A tyrosine, able both to pack with its ring and to hydrogen bond with its hydroxyl, stood out from the strands that formed this binding site. The target was a beta-lactamase-inhibitor-like PepSY-like domain-containing protein from Bacteroidota, and the binder was a nanobody.

Target sequence: MFTLLSAAVFANSPSAVNEKVLKAFKETFTAAEQVKWNEGDNSYSVRFIQDDIRYIVYYDKDGVITSSMRFYEPAKLPMNILKAISQRYADKTAFGVTEITAGDEVAYFVRMQDAKYYYTIKFNAFAEGFRYEKLKKQQ

Starting binder: QVQLVESGGGLVQAGGSLRLSCAASGFTISIYSMYWYRQAPGKEREWVAAIDGWDDSTEYADSVKGRFTISRDNAKNTVYLQMNSLKPEDTAVYYCYVEVFGLYWGQGTQVTVSA

Predicted complex (target, then binder):
Amino acid sequence: MFTLLSAAVFANSPSAVNEKVLKAFKETFTAAEQVKWNEGDNSYSVRFIQDDIRYIVYYDKDGVITSSMRFYEPAKLPMNILKAISQRYADKTAFGVTEITAGDEVAYFVRMQDAKYYYTIKFNAFAEGFRYEKLKKQQ
Amino acid sequence: QVQLVESGGGLVQAGGSLRLSCAASGFTISIYSMYWYRQAPGKEREWVAAIDGWDDSTEYADSVKGRFTISRDNAKNTVYLQMNSLKPEDTAVYYCYVEVFGLYWGQGTQVTVSA
């Protein structure tokens, strides 16, 4: 048995993260896997997976979440947004979501496609959607 | 503010190599997926390569597989695209891309491959 080989903690050691932030993280995200920390100026960010959702969360030095990103399949969208998609984008297929929360605001960037294009539609919390990006498919 | 700045483009003969750089500021690349796209004159922008922010796995478009390699240097906050065995059809403006509280594109770097 050998404990010297810290290979299990090599690339993503939490030793650089202050104790208050680490405690806040562990209390909030009890089933996080593939955890990777990064330290910025007076802030920390952490990337992990929990319950099939990919997260990036930012903490200030006091352990308060200041912003977050969640990446998931469209089926996990709030029901009001799913309804808006079925009503306004029925001719497209949604396939990916980036949810961004900063302060009191949330935005949902929904990736969609049809035969010719990839689209990104930005929704707010009230399911008001605006085309954010349109890219022609290369096939 | 998030910014991406590509460099390293230029004129090269077919069969040659170039290494593109994408210097990032306003965020730390080490936990984000990073992407390269390209756009040839008169054509739509197409995906070229990606490096996954969670496990560092890489993926490539079929047209560049085996010739191009995406990598990153977290200490320099920079993503690279090593392009080997270049062909005239690789001629394009190359863009890096990231999703960090918004969708951000660099301004691009021109690669021209002469026959």
């Amino acid at each position: 048995m050998f404990t010297l080989l810290s290979a299990a903690v090599f690339a993503n050691s939490p030793s650089a993260v202050n104790e208050k932030v680490l405690k806040a993280f562990k209390e909030t995200f009890t089933a996080a896997e593939q955890v990777k920390w990064n330290e910025g100026d007076n802030s920390y960010s952490v990337r992990f997976i929990q319950d099939d959702i990919r997260y990036i969360v930012y903490y200030d030095k006091d352990g308060v979440i200041t912003s977050s990103m969640r990446f998931y399949e469209p089926a996990k969208l709030p029901m009001n947004i799913l309804k808006a998609i079925s009503q306004r984008y029925a001719d497209k297929t949604a396939f990916g979501v980036t949810e961004i929360t900063a302060g009191d605001e949330v935005a949902y960037f929904v990736r969609m496609q049809d035969a010719k294009y990839y689209y990104t539609i930005k929704f707010n919390a009230f399911a008001e959607g605006f085309r954010y990006e349109k890219l022609k498919k290369q096939q | 503010q998030v910014q991406l700045v590509e460099s390293g483009g230029g004129l090269v003969q077919a069969g040659g190599s170039l290494r593109l750089s994408c210097a990032a500021s306003g965020f730390t690349i080490s936990i984000y997926s990073m992407y390269w796209y390209r756009q040839a004159p008169g054509k739509e922008r197409e995906w070229v390569a990606a490096i996954d922010g969670w496990d560092d796995s890489t993926e490539y478009a079929d047209s560049v597989k085996g010739r191009f390699t995406i990598s990153r240097d977290n200490a320099k906050n920079t993503v690279y695209l090593q392009m080997n065995s270049l062909k005239p059809e690789d001629t394009a403006v190359y863009y890096c891309y990231v999703e960090v509280f918004g969708l951000y594109w660099g301004q691009g770097t021109q690669v021209t491959v002469s026959a």

All structures and effects on binding were computed predictions, not measurements. Numbering ran sequentially along each chain, without an antibody scheme.

That tyrosine, target Y58, initially hydrogen bonded to binder Y32. The binder's CDR1 and CDR2 loops met the strands around target R47 and I56, while CDR3 lay across target M69, I100 and Y132.

## Design 1: Y97N

Binder Y97, at the base of CDR3, only grazed target R111 and E133. The prediction was that Y97N would compromise binding, so the starting design stayed. The variant could not be placed reliably, and such faint original contacts did not explain the loss.

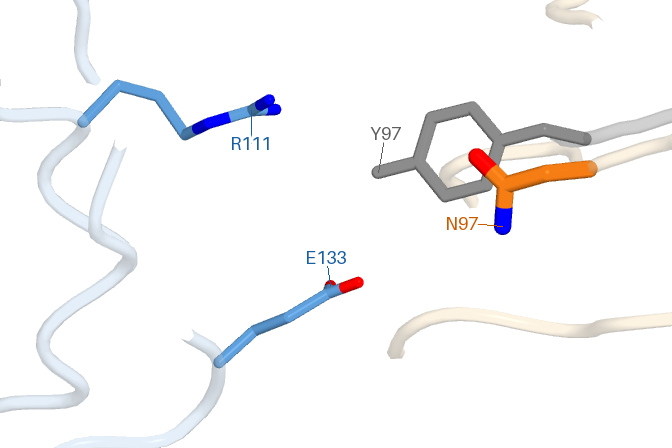
Y97N beside target R111 and E133, with the old side chain gray, the new one orange and target residues blue. In every panel, a dashed line is a polar contact in that particular model; a bond that most other predictions lack is treated as absent in the text.

## Design 2: I31F

In CDR1, binder I31 rested against target K36 and R47. With I31F, the predicted hold on the target tightened, and the substitution was kept. The ring retained both neighbors and reached target W37, N38, S45, V46 and I56. Broader coverage of the sheet probably outweighed a lost hydrogen bond between binder S30 and target N38.

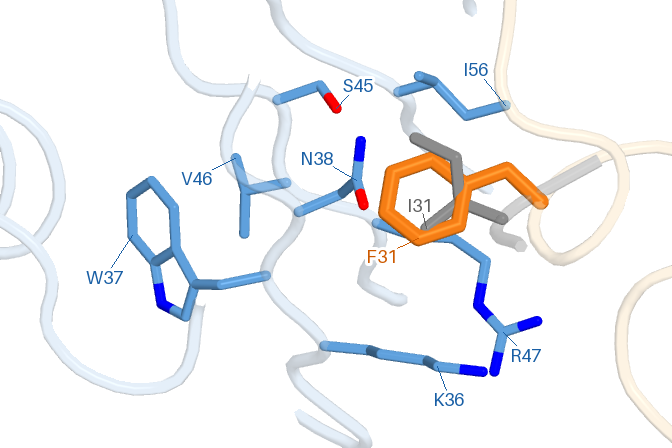
I31F among target K36, W37, N38, S45, V46, R47 and I56.

## Design 3: F31Y, W54Y and G102T

Binder F31 occupied that patch, W54 in CDR2 lay against target R47, F48, I49 and R54, and binder G102 brushed target I100. Edited by F31Y, W54Y and G102T, the binder was expected to bind far less strongly, and all were dropped. No dependable pose emerged. A buried hydroxyl at 31 or a smaller ring at 54 might have been costly, but neither was isolated.

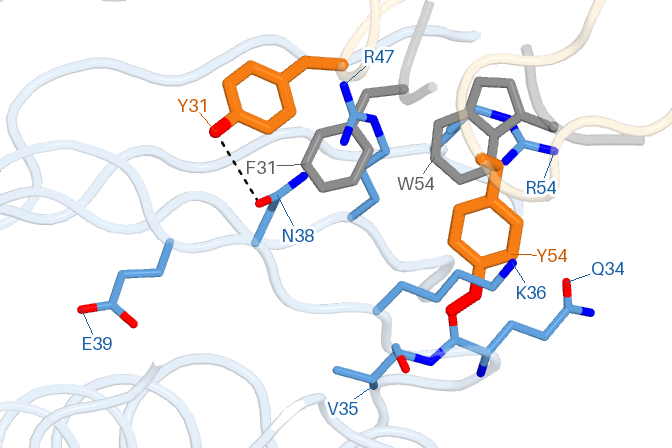
W54Y and F31Y near target K36, N38, R47 and R54.

## Design 4: S30G, F31I and W54F

Binder S30 shared a backbone hydrogen bond with target R47, which binder F31 and W54 also touched. Together, S30G, F31I and W54F were predicted to compromise binding severely and were discarded. The binder's position became uncertain. Undoing I31F probably contributed, while the effects of a more flexible glycine and a smaller ring could not be separated.

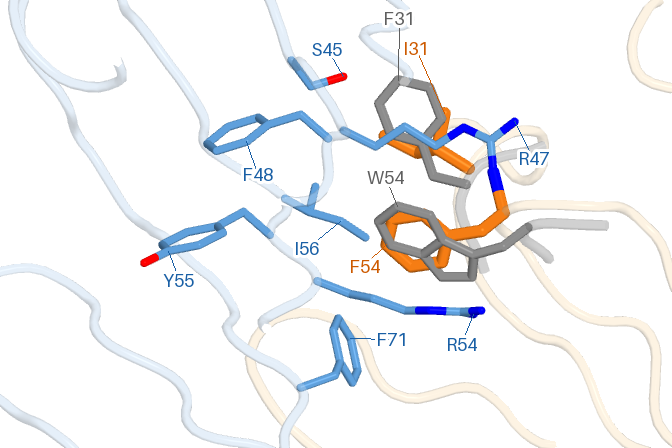
W54F and F31I near target S45, R47, R54 and I56.

## Design 5: Y97R

In the best design so far, which carried only I31F, binder Y97 had no lasting target contact. With Y97R, the modelled hold tightened, and arginine was carried forward. It formed a salt bridge with target E133, although binder R45 lost contact with target L135. Length combined with positive charge, which neither tyrosine nor asparagine offered, likely explained the gain.

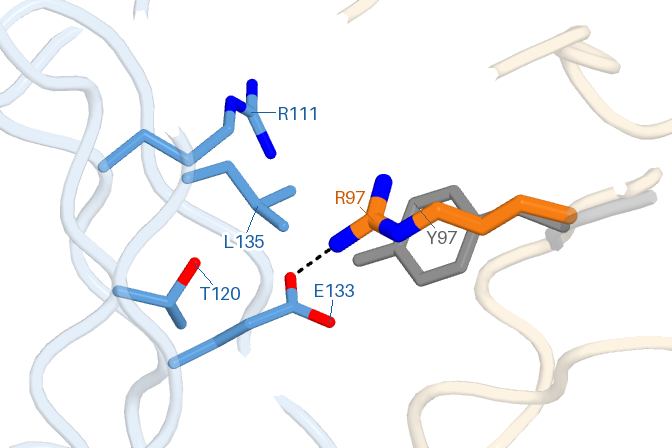
Y97R with target R111, T120, E133 and L135.

## Design 6: V100W

Binder V100 in CDR3 just reached target M69. After V100W, the binder was expected to bind about as strongly, so valine stayed. The tryptophan hydrogen bonded to target Y58, and further bonds appeared to target Q138 and R47. Such bonds replace ones made to water, which may be why they brought no clear benefit.

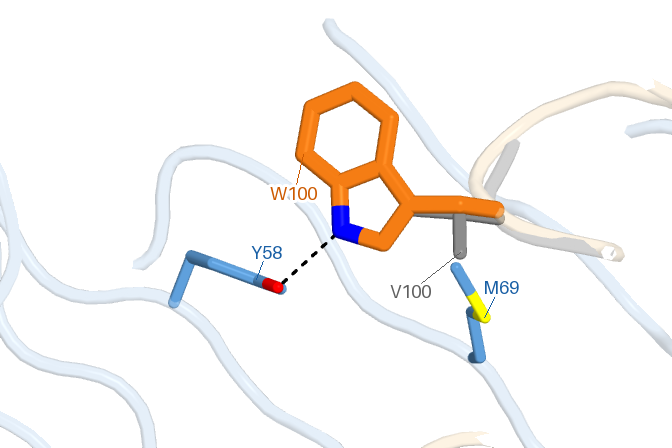
V100W beside target Y58 and M69.

## Design 7: F101V

The ring of binder F101 sat against target Y58, S67, M69 and I100. Binding was predicted to suffer if F101V were made, and phenylalanine was retained. Valine merely skimmed target M69 and I100. It was probably too short to cover this largely nonpolar surface, and a new hydrogen bond from binder T28 to target N38 did not compensate.

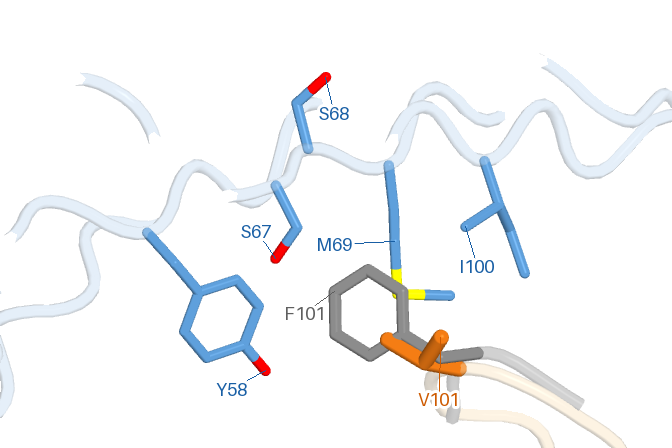
F101V with target Y58, S67, S68, M69 and I100.

## Design 8: Y32K and F101V

Binder Y32 touched target I56 and M69 and bonded to Y58, sharing that surface with binder F101. With Y32K and F101V, the computed hold loosened, and neither was kept. Lysine still met target Y58 and M69, but valine moved to target F109 and Y132, and binder D52 lost its salt bridge to target R54. Since F101V alone had been unfavorable, lysine was not necessarily at fault.

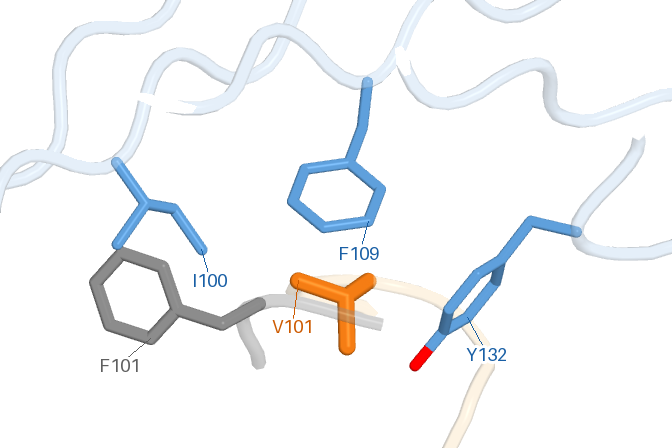
F101V near target I100, F109 and Y132, with the old binder laid onto the new pose.

## Design 9: L103K

Binder L103 nestled against target T120, Y132 and E133. Carrying L103K, the binder was expected to bind less strongly, so leucine remained. Lysine kept only target Y132, adding a backbone hydrogen bond there, while binder E99 and F101 lost some packing. The nonpolar leucine may have helped seat the rest of CDR3.

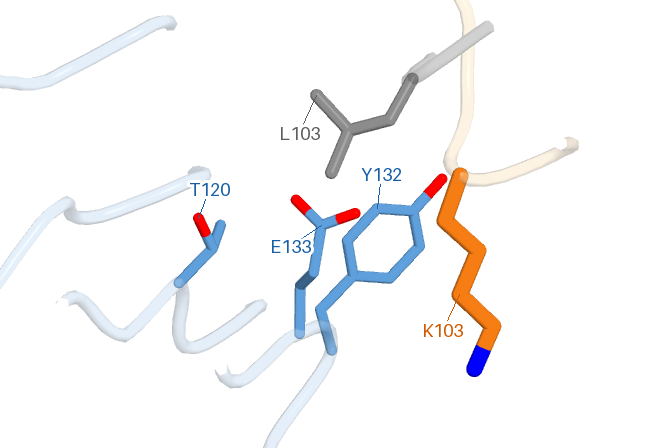
L103K beside target T120, Y132 and E133.

## Design 10: D52M, V100L and G102A

Binder D52 paired with target R54, while binder V100 grazed target M69 and binder G102 grazed target I100 and Y132. Combining D52M, V100L and G102A was predicted to impair binding, and the set was dropped. In a shifted pose, methionine found no stable partner, leucine made only glancing contacts, and alanine formed a backbone hydrogen bond with target Y132. Losing the salt bridge and the bond from binder Y32 to target Y58 plausibly mattered, though no single substitution could be blamed.

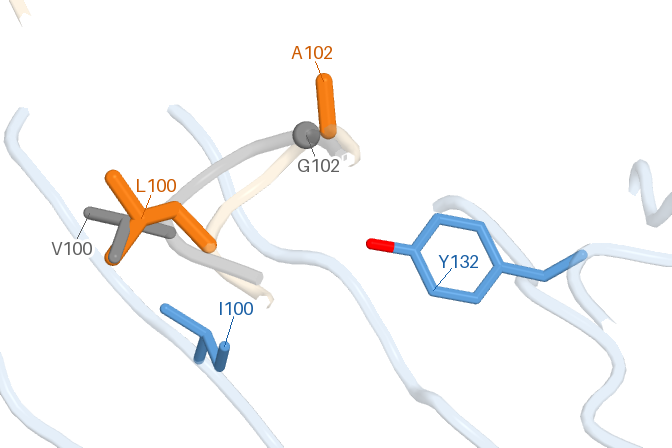
V100L and G102A near target I100 and Y132, with the old binder laid onto the new pose.

## Design 11: R97Y and V100W

Binder R97 bridged to target E133, and binder V100 lightly touched target M69. With R97Y and V100W, the predicted hold loosened, leaving the best design so far unchanged. Tryptophan again bonded to target Y58, but tyrosine made no persistent contact. Because V100W alone had been about neutral, the missing salt bridge was the likely cause.

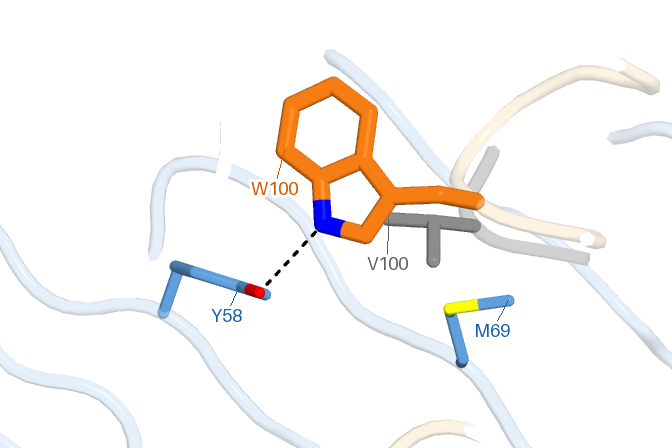
V100W with target Y58 and M69.

## Design 12: S30A, Y32K and V100W

Binder S30 and Y32 bonded to target R47 and Y58 respectively, and binder V100 brushed target M69. Edited by S30A, Y32K and V100W, the binder was expected to bind more strongly, and all three were kept.

The pose shifted. Tryptophan now lay on target S67, M69 and I100, while binder T28, A30 and K32 gathered around target Y58. The new fit apparently repaid the loss of the salt bridge between binder D52 and target R54. Neither Y32K nor V100W had previously been part of an improvement, suggesting that their value depended on their neighbors.

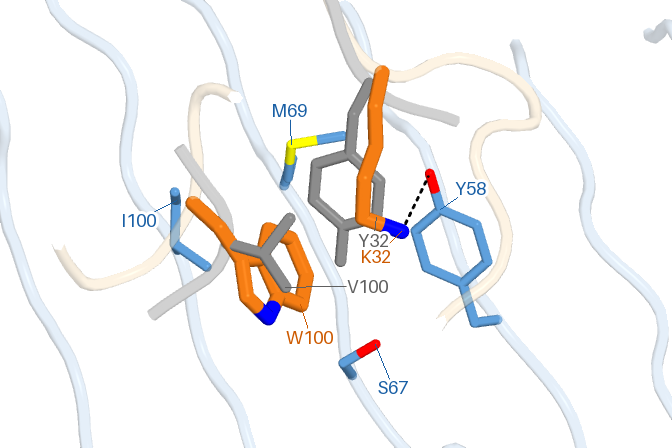
V100W and Y32K near target Y58, S67, M69 and I100, with the old binder laid onto the new pose.

## Design 13: F31G

Binder F31 still covered target K36 to N38, S45 to R47, and I56. The prediction was that F31G would badly compromise binding, so the ring stayed. Glycine, lacking a side chain, made only faint contact with target I56, Y58 and M69. The order of phenylalanine over isoleucine, and far over glycine, suggested that this patch rewarded nonpolar bulk.

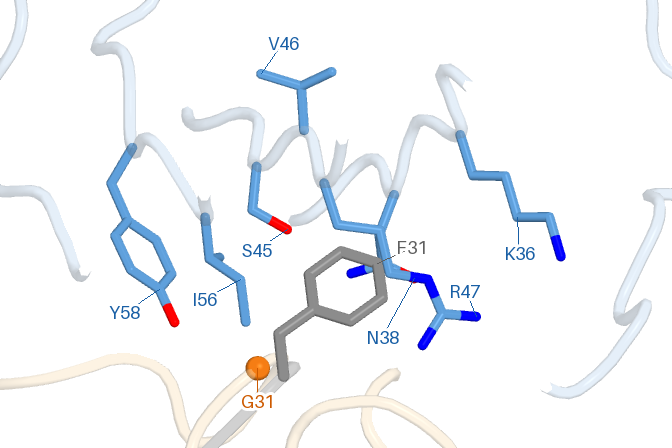
F31G among target K36, N38, S45, V46, R47, I56 and Y58.

## Design 14: E99F and G102Y

Binder E99 formed a salt bridge with target R111, and binder G102 had a backbone hydrogen bond with target Y132. With E99F and G102Y, the modelled hold tightened greatly, and both were adopted. Phenylalanine settled against target T98, I100, F109 and Y132, while tyrosine kept the backbone bond and added a hydrogen bond to target E105. Burying this hydrophobic patch may have been worth more than the charge pair, but the credit belonged to the two substitutions jointly.

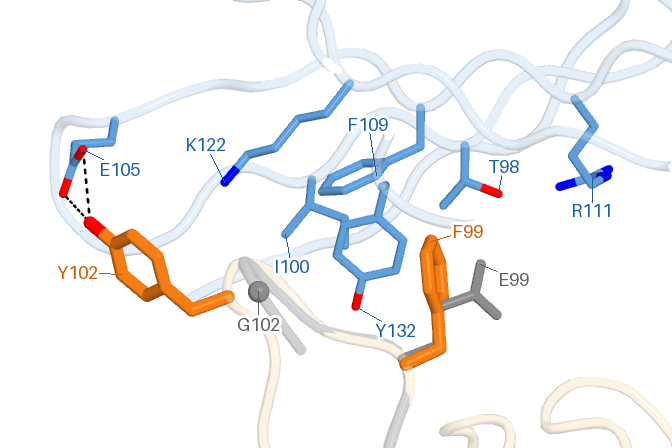
E99F and G102Y with target T98, I100, E105, F109, R111 and Y132.

## Design 15: F31Y and W54H

Binder F31 and W54 both touched target R47 and I56, with the tryptophan also covering target F48, I49 and R54. After F31Y and W54H, the binder was expected to bind far less strongly, and neither was kept. No trustworthy pose was available to explain why. Both replacements were more polar and may have resisted burial, but either could have been responsible.

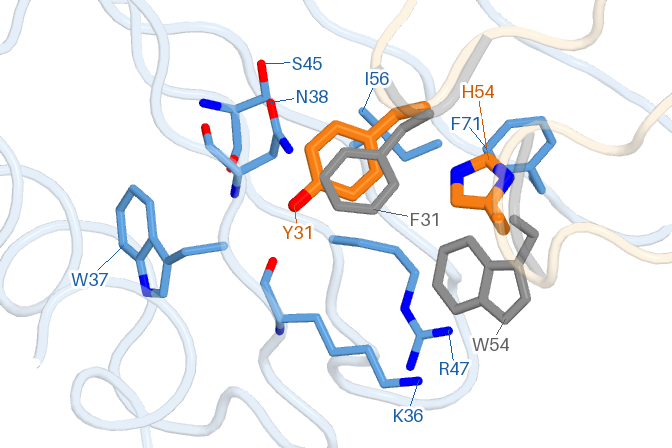
F31Y and W54H near target K36, N38, R47 and I56, with the variant laid onto the earlier design's pose.

## What the target favored

Design 14 was the best overall, with a confidently modelled interface and far better predicted binding than the start. It carried S30A, I31F, Y32K, Y97R, E99F, V100W and G102Y.

Final binder: QVQLVESGGGLVQAGGSLRLSCAASGFTIAFKSMYWYRQAPGKEREWVAAIDGWDDSTEYADSVKGRFTISRDNAKNTVYLQMNSLKPEDTAVYYCRVFWFYLYWGQGTQVTVSA

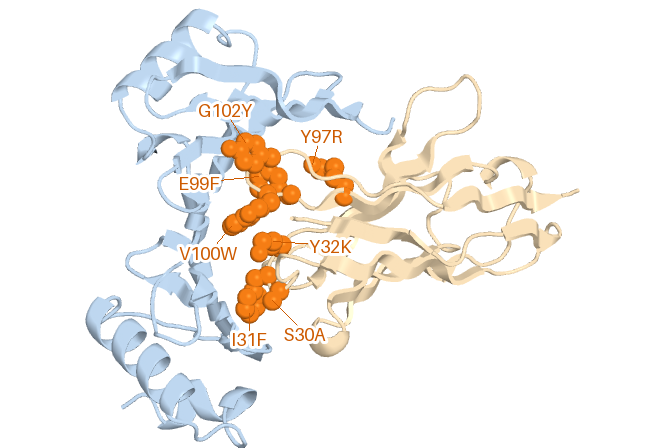
The final complex, with the target pale blue, the binder pale orange and side chains differing from the start as orange spheres.

The predictions favored aromatic side chains spread across the target's strands. Single substitutions gave the clearest support for binder F31 beside target R47, a long, positive side chain at binder 97 facing target E133, a ring at binder 101, and leucine over lysine at binder 103. Combined substitutions supported binder F99 and W100 on the hydrophobic surface around target I100, binder Y102 bonding to target E105, and binder A30 and K32 around target Y58. Binder W54 also packed broadly, although it was never changed alone.

The predictions disfavored shrinking binder 31 or 101, giving up the arginine at 97, placing lysine at 103, and replacing F31 and W54 together, even with other aromatic rings.